Mutating an antibody Fv against a Sphingopyxis DUF3088 protein

The starting design was an antibody Fv, modelled with loops from both chains resting on its target, a DUF3088 domain-containing protein from Sphingopyxis.

The target: MCMQPMLYLLKPADEDPPVVCPESALVEGLLVYYPAILDAVGVKRIGFARPRPDLVAALGEAYQGAPVLHFPKGAETPADAEATPEGERFLAGPDAIASYFASLGLAGRLAS

The starting design: VH: EVQLQQSGPELVRPGASMKISCKASGYIFIFYGMNWVKQSHGKNLEWIGLIYPFNGDTSYNQKFKGKATLTVDKSSSTAYMELLSLTSEDSAVYYCARDKGGDWDFPRLYYWGQGTTLTVSS VL: QAVVTQESALTTSPGETVTLTCRSSTGAVTTFNGANWVQEKPDHLFTGLIGGTTNRVPGVPARFSGSLIGDKAALTITGAQTEDEAIYFCALYIDEQLVFGGGTKLTVL

In silico complex, binder last:
Amino acid sequence: MCMQPMLYLLKPADEDPPVVCPESALVEGLLVYYPAILDAVGVKRIGFARPRPDLVAALGEAYQGAPVLHFPKGAETPADAEATPEGERFLAGPDAIASYFASLGLAGRLAS
Amino acid sequence: EVQLQQSGPELVRPGASMKISCKASGYIFIFYGMNWVKQSHGKNLEWIGLIYPFNGDTSYNQKFKGKATLTVDKSSSTAYMELLSLTSEDSAVYYCARDKGGDWDFPRLYYWGQGTTLTVSS
Amino acid sequence: QAVVTQESALTTSPGETVTLTCRSSTGAVTTFNGANWVQEKPDHLFTGLIGGTTNRVPGVPARFSGSLIGDKAALTITGAQTEDEAIYFCALYIDEQLVFGGGTKLTVL
């Protein structure tokens, strides 16, 4: 049984006025357009402010950027996936994440 | 094939201002930060700053605050650096270097422009 | 004011393994410093090699690897080639600033 990749997205910051991560919002929009993505990845919606405990647990204290797609150990990853020094593999940012979903036939490409 | 094409070499007089361009292609411009780097004496590198094209946010090396201004033109996928009140100490080669996109933790200087030589002479 | 220190010059031979190091005046280099390694060849040709301490830039030959060794960031070239003769800079993220080392001139004889 293979574990799924985990997609981490930022919730809007609880500020006045509220602050939204535009890159996380873009990926949220892909999930709305292409709900089949949710069959291929898990999703965690995490707090905007650092520290981000779920990312620290997954990728370590130096890797708390979002949106990020974290691959399970041993999974095949795309060539542009990054790795932490401890060997955790991930895609960072909406461009890389969207391109990955498109490569799987799960979403359209982002307009350039 | 990420490409960063910088404007050509410049010869300027002391006290003038100068704007260097860095035209990006091969990726979605607004999702990647752009770093600027100064190379003096053919070797020493100094980070000038970073601009994020999506919203125009900037971060500067304190040494270059008041000297450099970073801007972008999203419609042409071009980053700019303006250098003010030029002196001979500003004579150097200047580079743009693309950062990684997203909510970044640290810079990733994967792709570099070809450099722009600036000569400030009296 | 942080200072990043590299060997000024190293000499190796084709086929040999060579390791370049990158030290911070502020303390041990860790993953928080996100070490970058860049190669400069004539005529001012810069190529990114490694970012985030260990991540090889797509298209960079596999003989280049990045790591942490003791308190330093390291670039290892396993099986050096004559075309690897170049100047190698490291850059460390320290106190929200990117700080470059002075560069290591690698000679391959």
């Amino acid at each position: 049984m293979c574990m799924q990749p985990m997609l981490y997205l930022l919730k809007p910051a609880d500020e006045d006025p509220p602050v939204v991560c535009p890159e996380s919002a873009l990926v949220e929009g892909l999930l709305v357009y292409y709900p089949a993505i949710l069959d291929a990845v898990g999703v965690k919606r995490i707090g905007f402010a650092r520290p981000r405990p779920d990312l620290v647990a997954a990728l370590g204290e130096a890797y708390q950027g979002a949106p990020v797609l974290h691959f399970p150990k041993g999974a095949e990853t795309p060539a542009d996936a990054e790795a932490t020094p401890e060997g955790e593999r991930f895609l960072a940012g909406p461009d890389a994440i969207a391109s990955y979903f498109a490569s799987l036939g799960l979403a359209g490409r982002l307009a350039s | 094939e990420v490409q960063l094409q910088q404007s050509g070499p410049e010869l300027v007089r002391p006290g003038a201002s100068m704007k260097i361009s860095c035209k990006a292609s091969g990726y979605i411009f607004i999702f990647y930060g752009m770093n600027w780097v100064k190379q003096s004496h053919g070797k020493n590198l100094e980070w000038i700053g970073l601009i994020y094209p999506f919203n125009g946010d900037t971060s500067y090396n304190q040494k270059f605050k008041g000297k450099a201004t970073l801007t972008v033109d999203k419609s042409s996928s071009t980053a700019y650096m303006e250098l003010l009140s030029l002196t001979s100490e500003d004579s150097a080669v200047y580079y743009c270097a693309r950062d990684k996109g997203g909510d970044w933790d640290f810079p990733r200087l994967y792709y570099w422009g070809q450099g722009t030589t600036l000569t400030v002479s009296s | 004011q942080a200072v990043v220190t590299q060997e000024s010059a190293l000499t190796t031979s084709p086929g040999e393994t060579v390791t370049l190091t990158c030290r911070s005046s502020t303390g041990a280099v860790t993953t928080f410093n996100g070490a970058n390694w860049v190669q400069e060849k004539p005529d001012h040709l810069f190529t990114g090699l490694i970012g985030g301490t260990t991540n090889r830039v797509p298209g960079v030959p596999a003989r280049f690897s990045g790591s942490l060794i003791g308190d330093k960031a390291a670039l290892t070239i396993t099986g050096a080639q004559t075309e690897d003769e170049a100047i190698y800079f490291c850059a460390l993220y320290i106190d929200e600033q990117l700080v470059f080392g002075g560069g290591t001139k690698l000679t391959v004889l």

Numbering runs sequentially along each chain. Heavy-chain CDR1 lay over the target's Asp95 and Leu110, CDR2 met Pro22 and Glu23, and CDR3 formed salt bridges with Arg50, Arg52 and Glu82. The light-chain loops sat around target Tyr63 and Pro85. Every structure and outcome here was computed, and none was measured. Each candidate was built on the best design so far, called the reference, and compared with it.

1. The first candidate put asparagine in place of heavy-chain Ile28 and glutamate in place of light-chain Thr31, for a gain in predicted affinity. Asn28 gave up isoleucine's contacts with target Asp95 and Leu110, kept Ser112, and hydrogen-bonded to the backbone of Ala111. Glu31 stayed against target Pro85 and added Ala62 and Tyr63, though it approached the similarly charged Glu86. Light-chain Gly52 lost its backbone hydrogen bond to target Tyr63. The new contacts apparently outweighed these costs, but neither mutation could be credited alone. Both entered the reference.

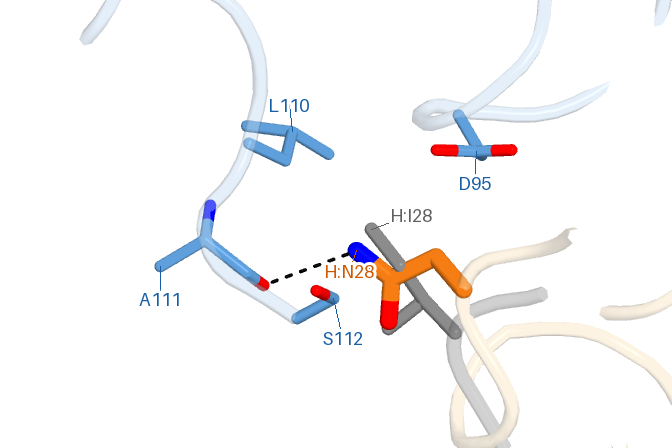
Asparagine (orange) in place of heavy-chain Ile28 (gray), with target Asp95, Leu110, Ala111 and Ser112 in blue. In every panel, a dashed line is a polar contact in that particular model; the discussion ignores those that don't recur across predictions.

2. Valine in place of light-chain Thr54 was predicted to favor binding. Threonine had touched target Pro85, while valine reached Ala83 too. Exchanging a hydroxyl for a methyl probably suited this small nonpolar patch. Heavy-chain Phe54 also picked up target Glu23, and heavy-chain Asp103 picked up target Gly65. This candidate became the reference.

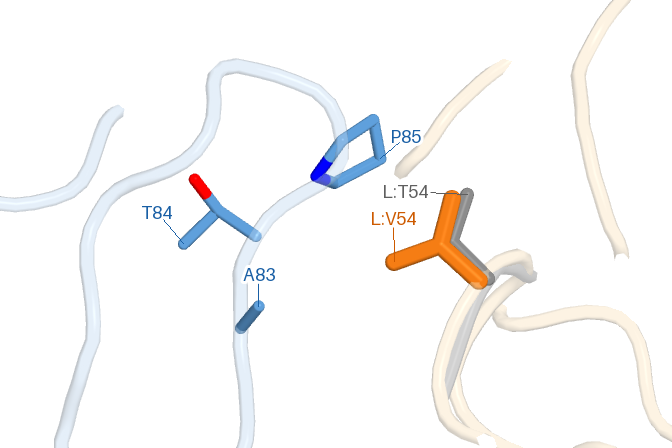
Valine in place of light-chain Thr54, with target Ala83, Thr84 and Pro85.

3. With aspartate in place of heavy-chain Asn28, modelled affinity was far lower than the reference's. Asparagine had bonded to the backbone of target Ala111, but this candidate could not be placed reliably, leaving its contacts unknown. Aspartate lacks the amide's hydrogen-bond donor and might also be repelled by target Asp95. Asn28 stayed.

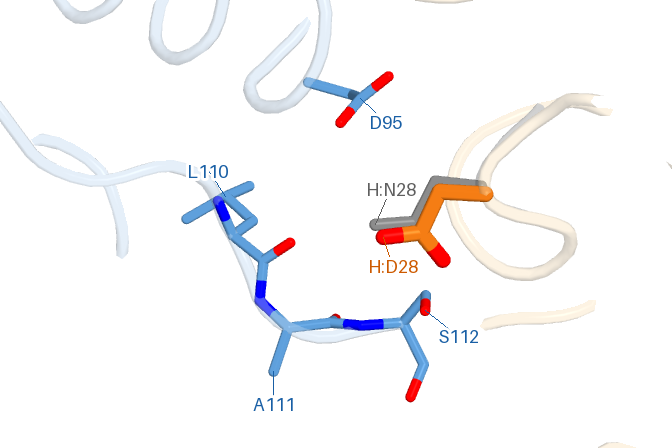
Aspartate in place of heavy-chain Asn28, laid onto the reference pose, with target Asp95, Ala111 and Ser112.

4. Engineered into the reference, aspartate in place of heavy-chain Tyr32 and tryptophan in place of heavy-chain Tyr110 loosened predicted binding. The tyrosines had hydrogen-bonded to target Asp95 and Glu82, respectively. The short Asp32 found no lasting partner, and Trp110 only grazed Glu82. Heavy-chain Asn28 also lost its bond to target Ala111, and heavy-chain Arg108 its packing against Glu82. The missing hydrogen bonds offered a likely explanation, and both mutations were dropped.

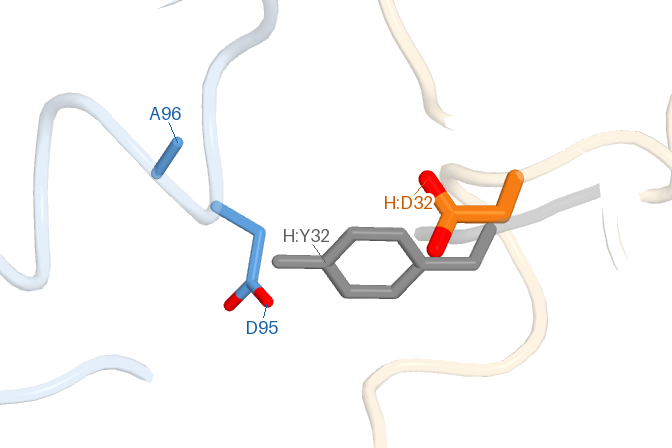
Aspartate in place of heavy-chain Tyr32, with target Asp95 and Ala96.

5. With tyrosine in place of light-chain Val54, the antibody was expected to bind less tightly. The ring kept target Pro85 but lost Ala83. Nearby, light-chain Glu31 came away from target Tyr63, and light-chain Thr53 from Pro85, suggesting that tyrosine was too bulky here. Valine remained.

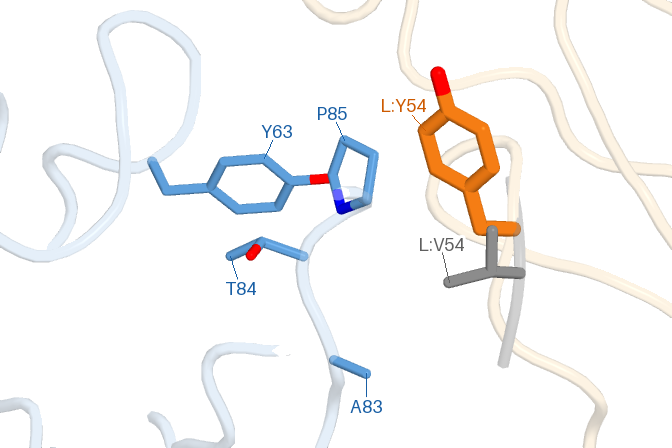
Tyrosine in place of light-chain Val54, with target Tyr63, Ala83 and Pro85.

6. Next came leucine in place of heavy-chain Asp105 and methionine in place of light-chain Val54; binding dropped, according to the model. Asp105 had formed a salt bridge with target Arg50 and bonded to the backbone of Gln64 and Gly65, whereas nonpolar leucine merely brushed Arg50. Met54 kept target Pro85 but traded Ala83 for Thr84, and light-chain Thr53 again lost Pro85. New contacts from heavy-chain Asp103 and Trp104 apparently did not compensate. Neither mutation was kept.

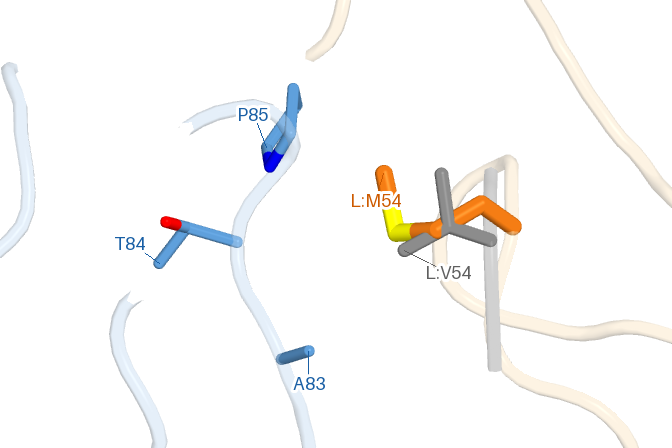
Methionine in place of light-chain Val54, with target Ala83, Thr84 and Pro85.

7. Leucine in place of heavy-chain Phe106, with lysine in place of heavy-chain Arg108, brought a loss in predicted affinity. Leucine did not retain the ring's contact with target Tyr63. Lysine preserved the salt bridge to target Glu82 but lacked arginine's packing. Heavy-chain Asp103 also left target Arg50, Arg52 and Gly65 and sat near acidic Glu23. The broader original side chains may have helped position this loop, and both stayed.

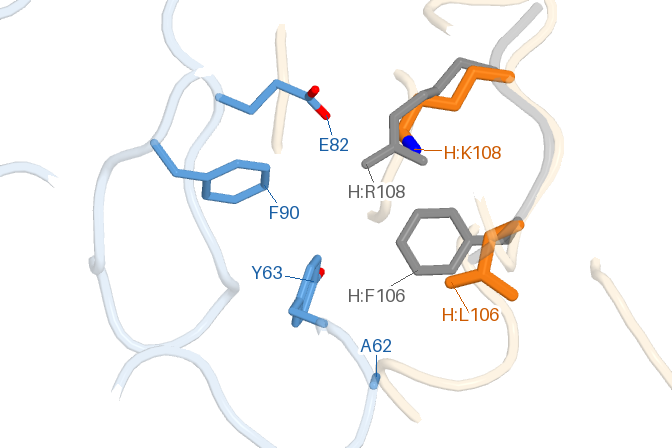
Leucine and lysine in place of heavy-chain Phe106 and Arg108, with target Tyr63 and Glu82.

8. Aspartate in place of heavy-chain Asn28, now with serine in place of heavy-chain Lys100, was computed to be highly unfavorable for binding. Asn28 had held target Ala111 and Ser112, while Lys100 had only skimmed target Glu82 and Ala92. No dependable pose emerged to explain the result, although Asp28 alone had already produced a large predicted loss. The reference stood.

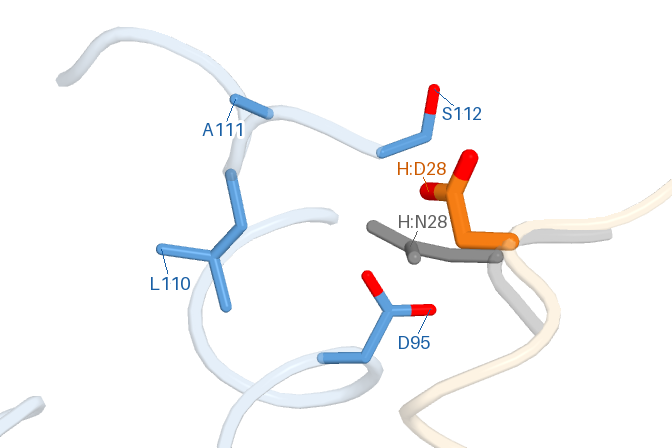
Aspartate in place of heavy-chain Asn28, laid onto the reference pose, with target Asp95, Leu110 and Ala111.

9. With glutamate in place of both heavy-chain Tyr32 and heavy-chain Asp103, modelled affinity was far lower than the reference's. Glu32 replaced a hydrogen bond to target Asp95 with a close meeting of negative charges. Glu103 kept aspartate's charge yet lost the salt bridges to target Arg50 and Arg52, scarcely reaching Gly65 and Ala66. Repulsion and poor fit may both have contributed, and the pair was discarded.

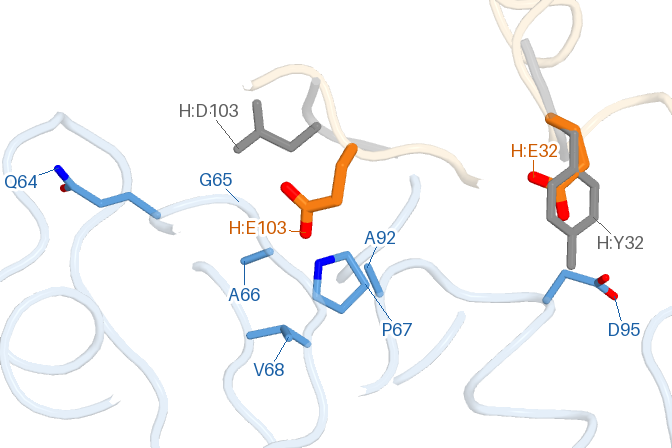
Glutamates in place of heavy-chain Tyr32 and Asp103, with target Gly65, Ala66 and Asp95.

10. Introduced together, glutamine in place of heavy-chain Trp104 and isoleucine in place of light-chain Thr53 tightened predicted binding. Trp104 had hardly touched target Arg50, and glutamine made no consistent contact. Ile53 rested on target Pro85, as threonine had. A more hydrophobic side chain may suit the proline ring, but the contacts did not explain the gain or assign it to either mutation. Both entered the reference.

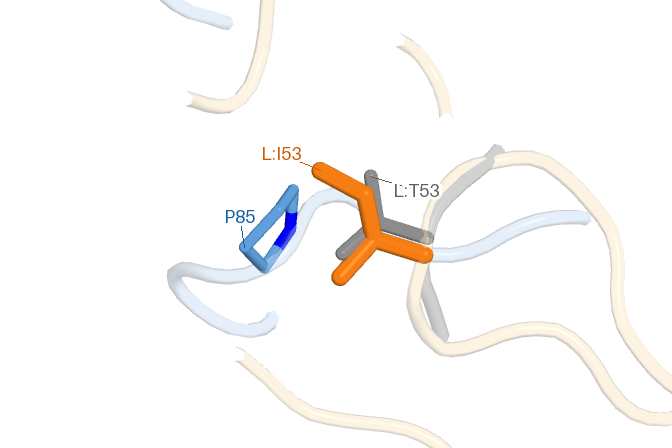
Isoleucine in place of light-chain Thr53, with target Pro85.

11. With phenylalanine in place of heavy-chain Tyr32, the antibody was expected to bind less tightly. The ring still lay against target Asp95, but the hydrogen bond went with the hydroxyl. Elsewhere, heavy-chain CDR3 contacts rearranged, and heavy-chain Tyr52 and Phe54 lost packing against target Glu23. This single mutation suggested that the hydroxyl itself mattered, and tyrosine stayed.

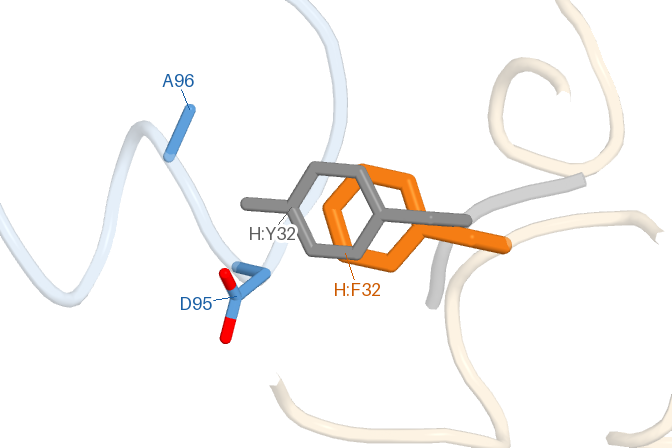
Phenylalanine in place of heavy-chain Tyr32, with target Asp95 and Ala96.

12. Tyrosine was tried in place of heavy-chain Asp105; modelled binding held roughly steady. In this reference, Asp105 no longer bridged to target Arg50 and only grazed Ala62 and Tyr63, so there was probably little to lose. Tyrosine brushed Ala62, while heavy-chain Tyr110 lost its hydrogen bond to target Glu82. The mutation was not adopted.

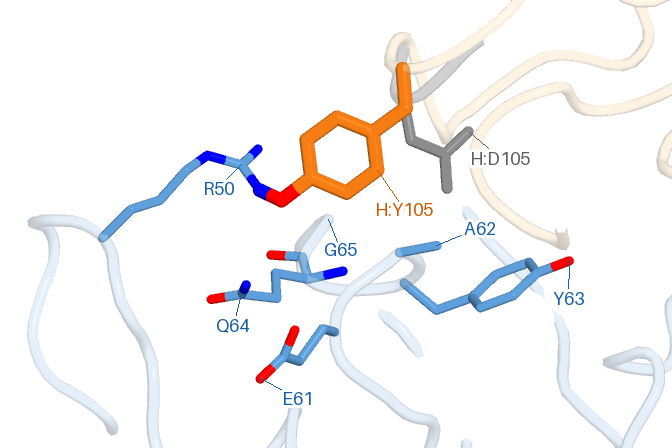
Tyrosine in place of heavy-chain Asp105, with target Arg50, Ala62 and Tyr63.

13. Phenylalanine in place of heavy-chain Asp105, with histidine in place of heavy-chain Tyr110, gave a loss in predicted affinity. Phe105 made fuller contact with target Ala62, but the shorter His110 did not maintain tyrosine's bond to target Glu82. Since that bond had vanished in the previous candidate at little cost, it seemed an incomplete explanation. The reference was unchanged.

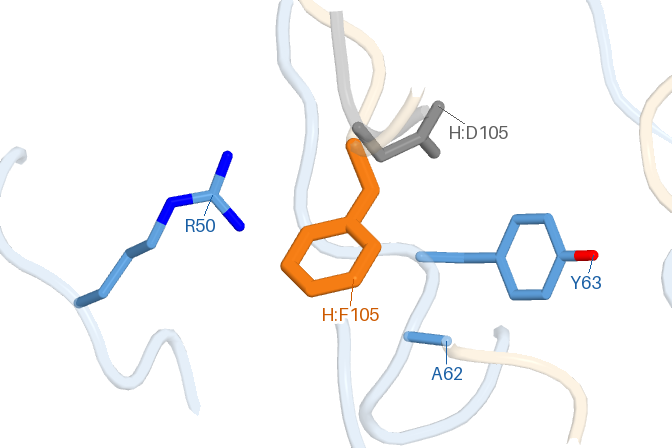
Phenylalanine in place of heavy-chain Asp105, with target Arg50, Ala62 and Tyr63.

14. Isoleucine in place of heavy-chain Asp103 was predicted to be about neutral for binding. The salt bridges to target Arg50 and Arg52 disappeared, as did heavy-chain Tyr110's bond to target Glu82. Isoleucine kept target Gly65 and added Glu23, Ala66 and Pro67, so broader packing plausibly made up the difference. Asp103 was retained.

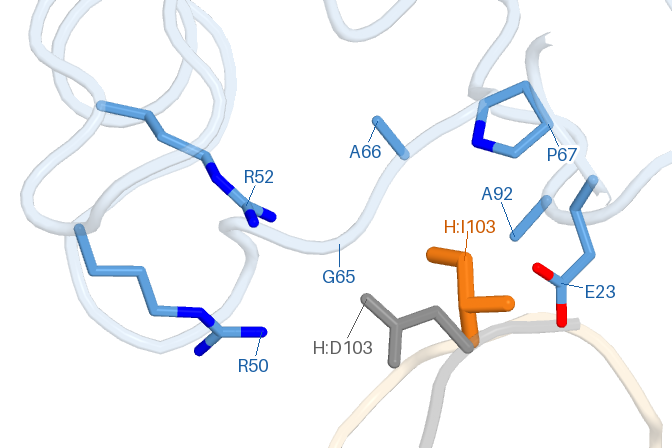
Isoleucine in place of heavy-chain Asp103, with target Glu23, Arg50, Arg52 and Gly65 to Pro67.

The best design overall was candidate 10, with far better predicted binding than the start. It carried heavy-chain Asn28 and Gln104, and light-chain Glu31, Ile53 and Val54.

Its sequence: VH: EVQLQQSGPELVRPGASMKISCKASGYNFIFYGMNWVKQSHGKNLEWIGLIYPFNGDTSYNQKFKGKATLTVDKSSSTAYMELLSLTSEDSAVYYCARDKGGDQDFPRLYYWGQGTTLTVSS VL: QAVVTQESALTTSPGETVTLTCRSSTGAVTEFNGANWVQEKPDHLFTGLIGGIVNRVPGVPARFSGSLIGDKAALTITGAQTEDEAIYFCALYIDEQLVFGGGTKLTVL

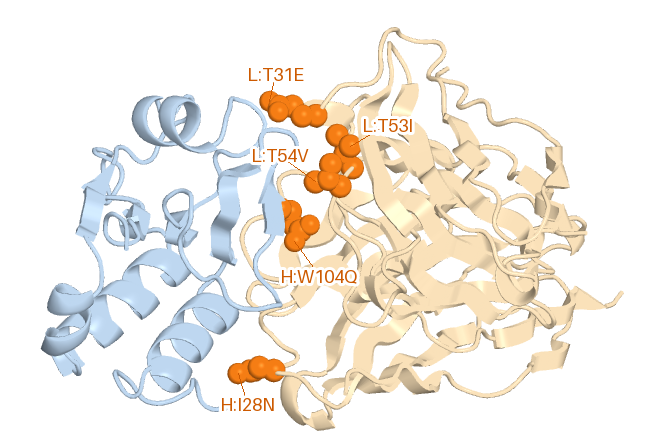
The final complex, with the target pale blue, the antibody pale orange and the side chains that differ from the start as orange spheres.

So what did this target want? On the heavy chain, the predictions favored a neutral amide at 28 for the backbone of target Ala111, and tyrosine at 32, hydroxyl included, for target Asp95. Paired mutations gave less direct support for an aromatic at 106 against target Tyr63, and for arginine at 108 and tyrosine at 110 beside target Glu82. Position 103 accepted either a salt-bridging aspartate or a well-packed isoleucine. Heavy-chain Phe31, Tyr52 and Phe54 and light-chain Phe32 and Asn55 also carried the interface, but were never varied.

On the light chain, the predictions favored compact, branched hydrophobic side chains by target Ala83 and Pro85: valine at 54 and possibly isoleucine at 53. They argued against longer or bulkier residues at light-chain 54 and, above all, against acids at heavy-chain 28 and 32.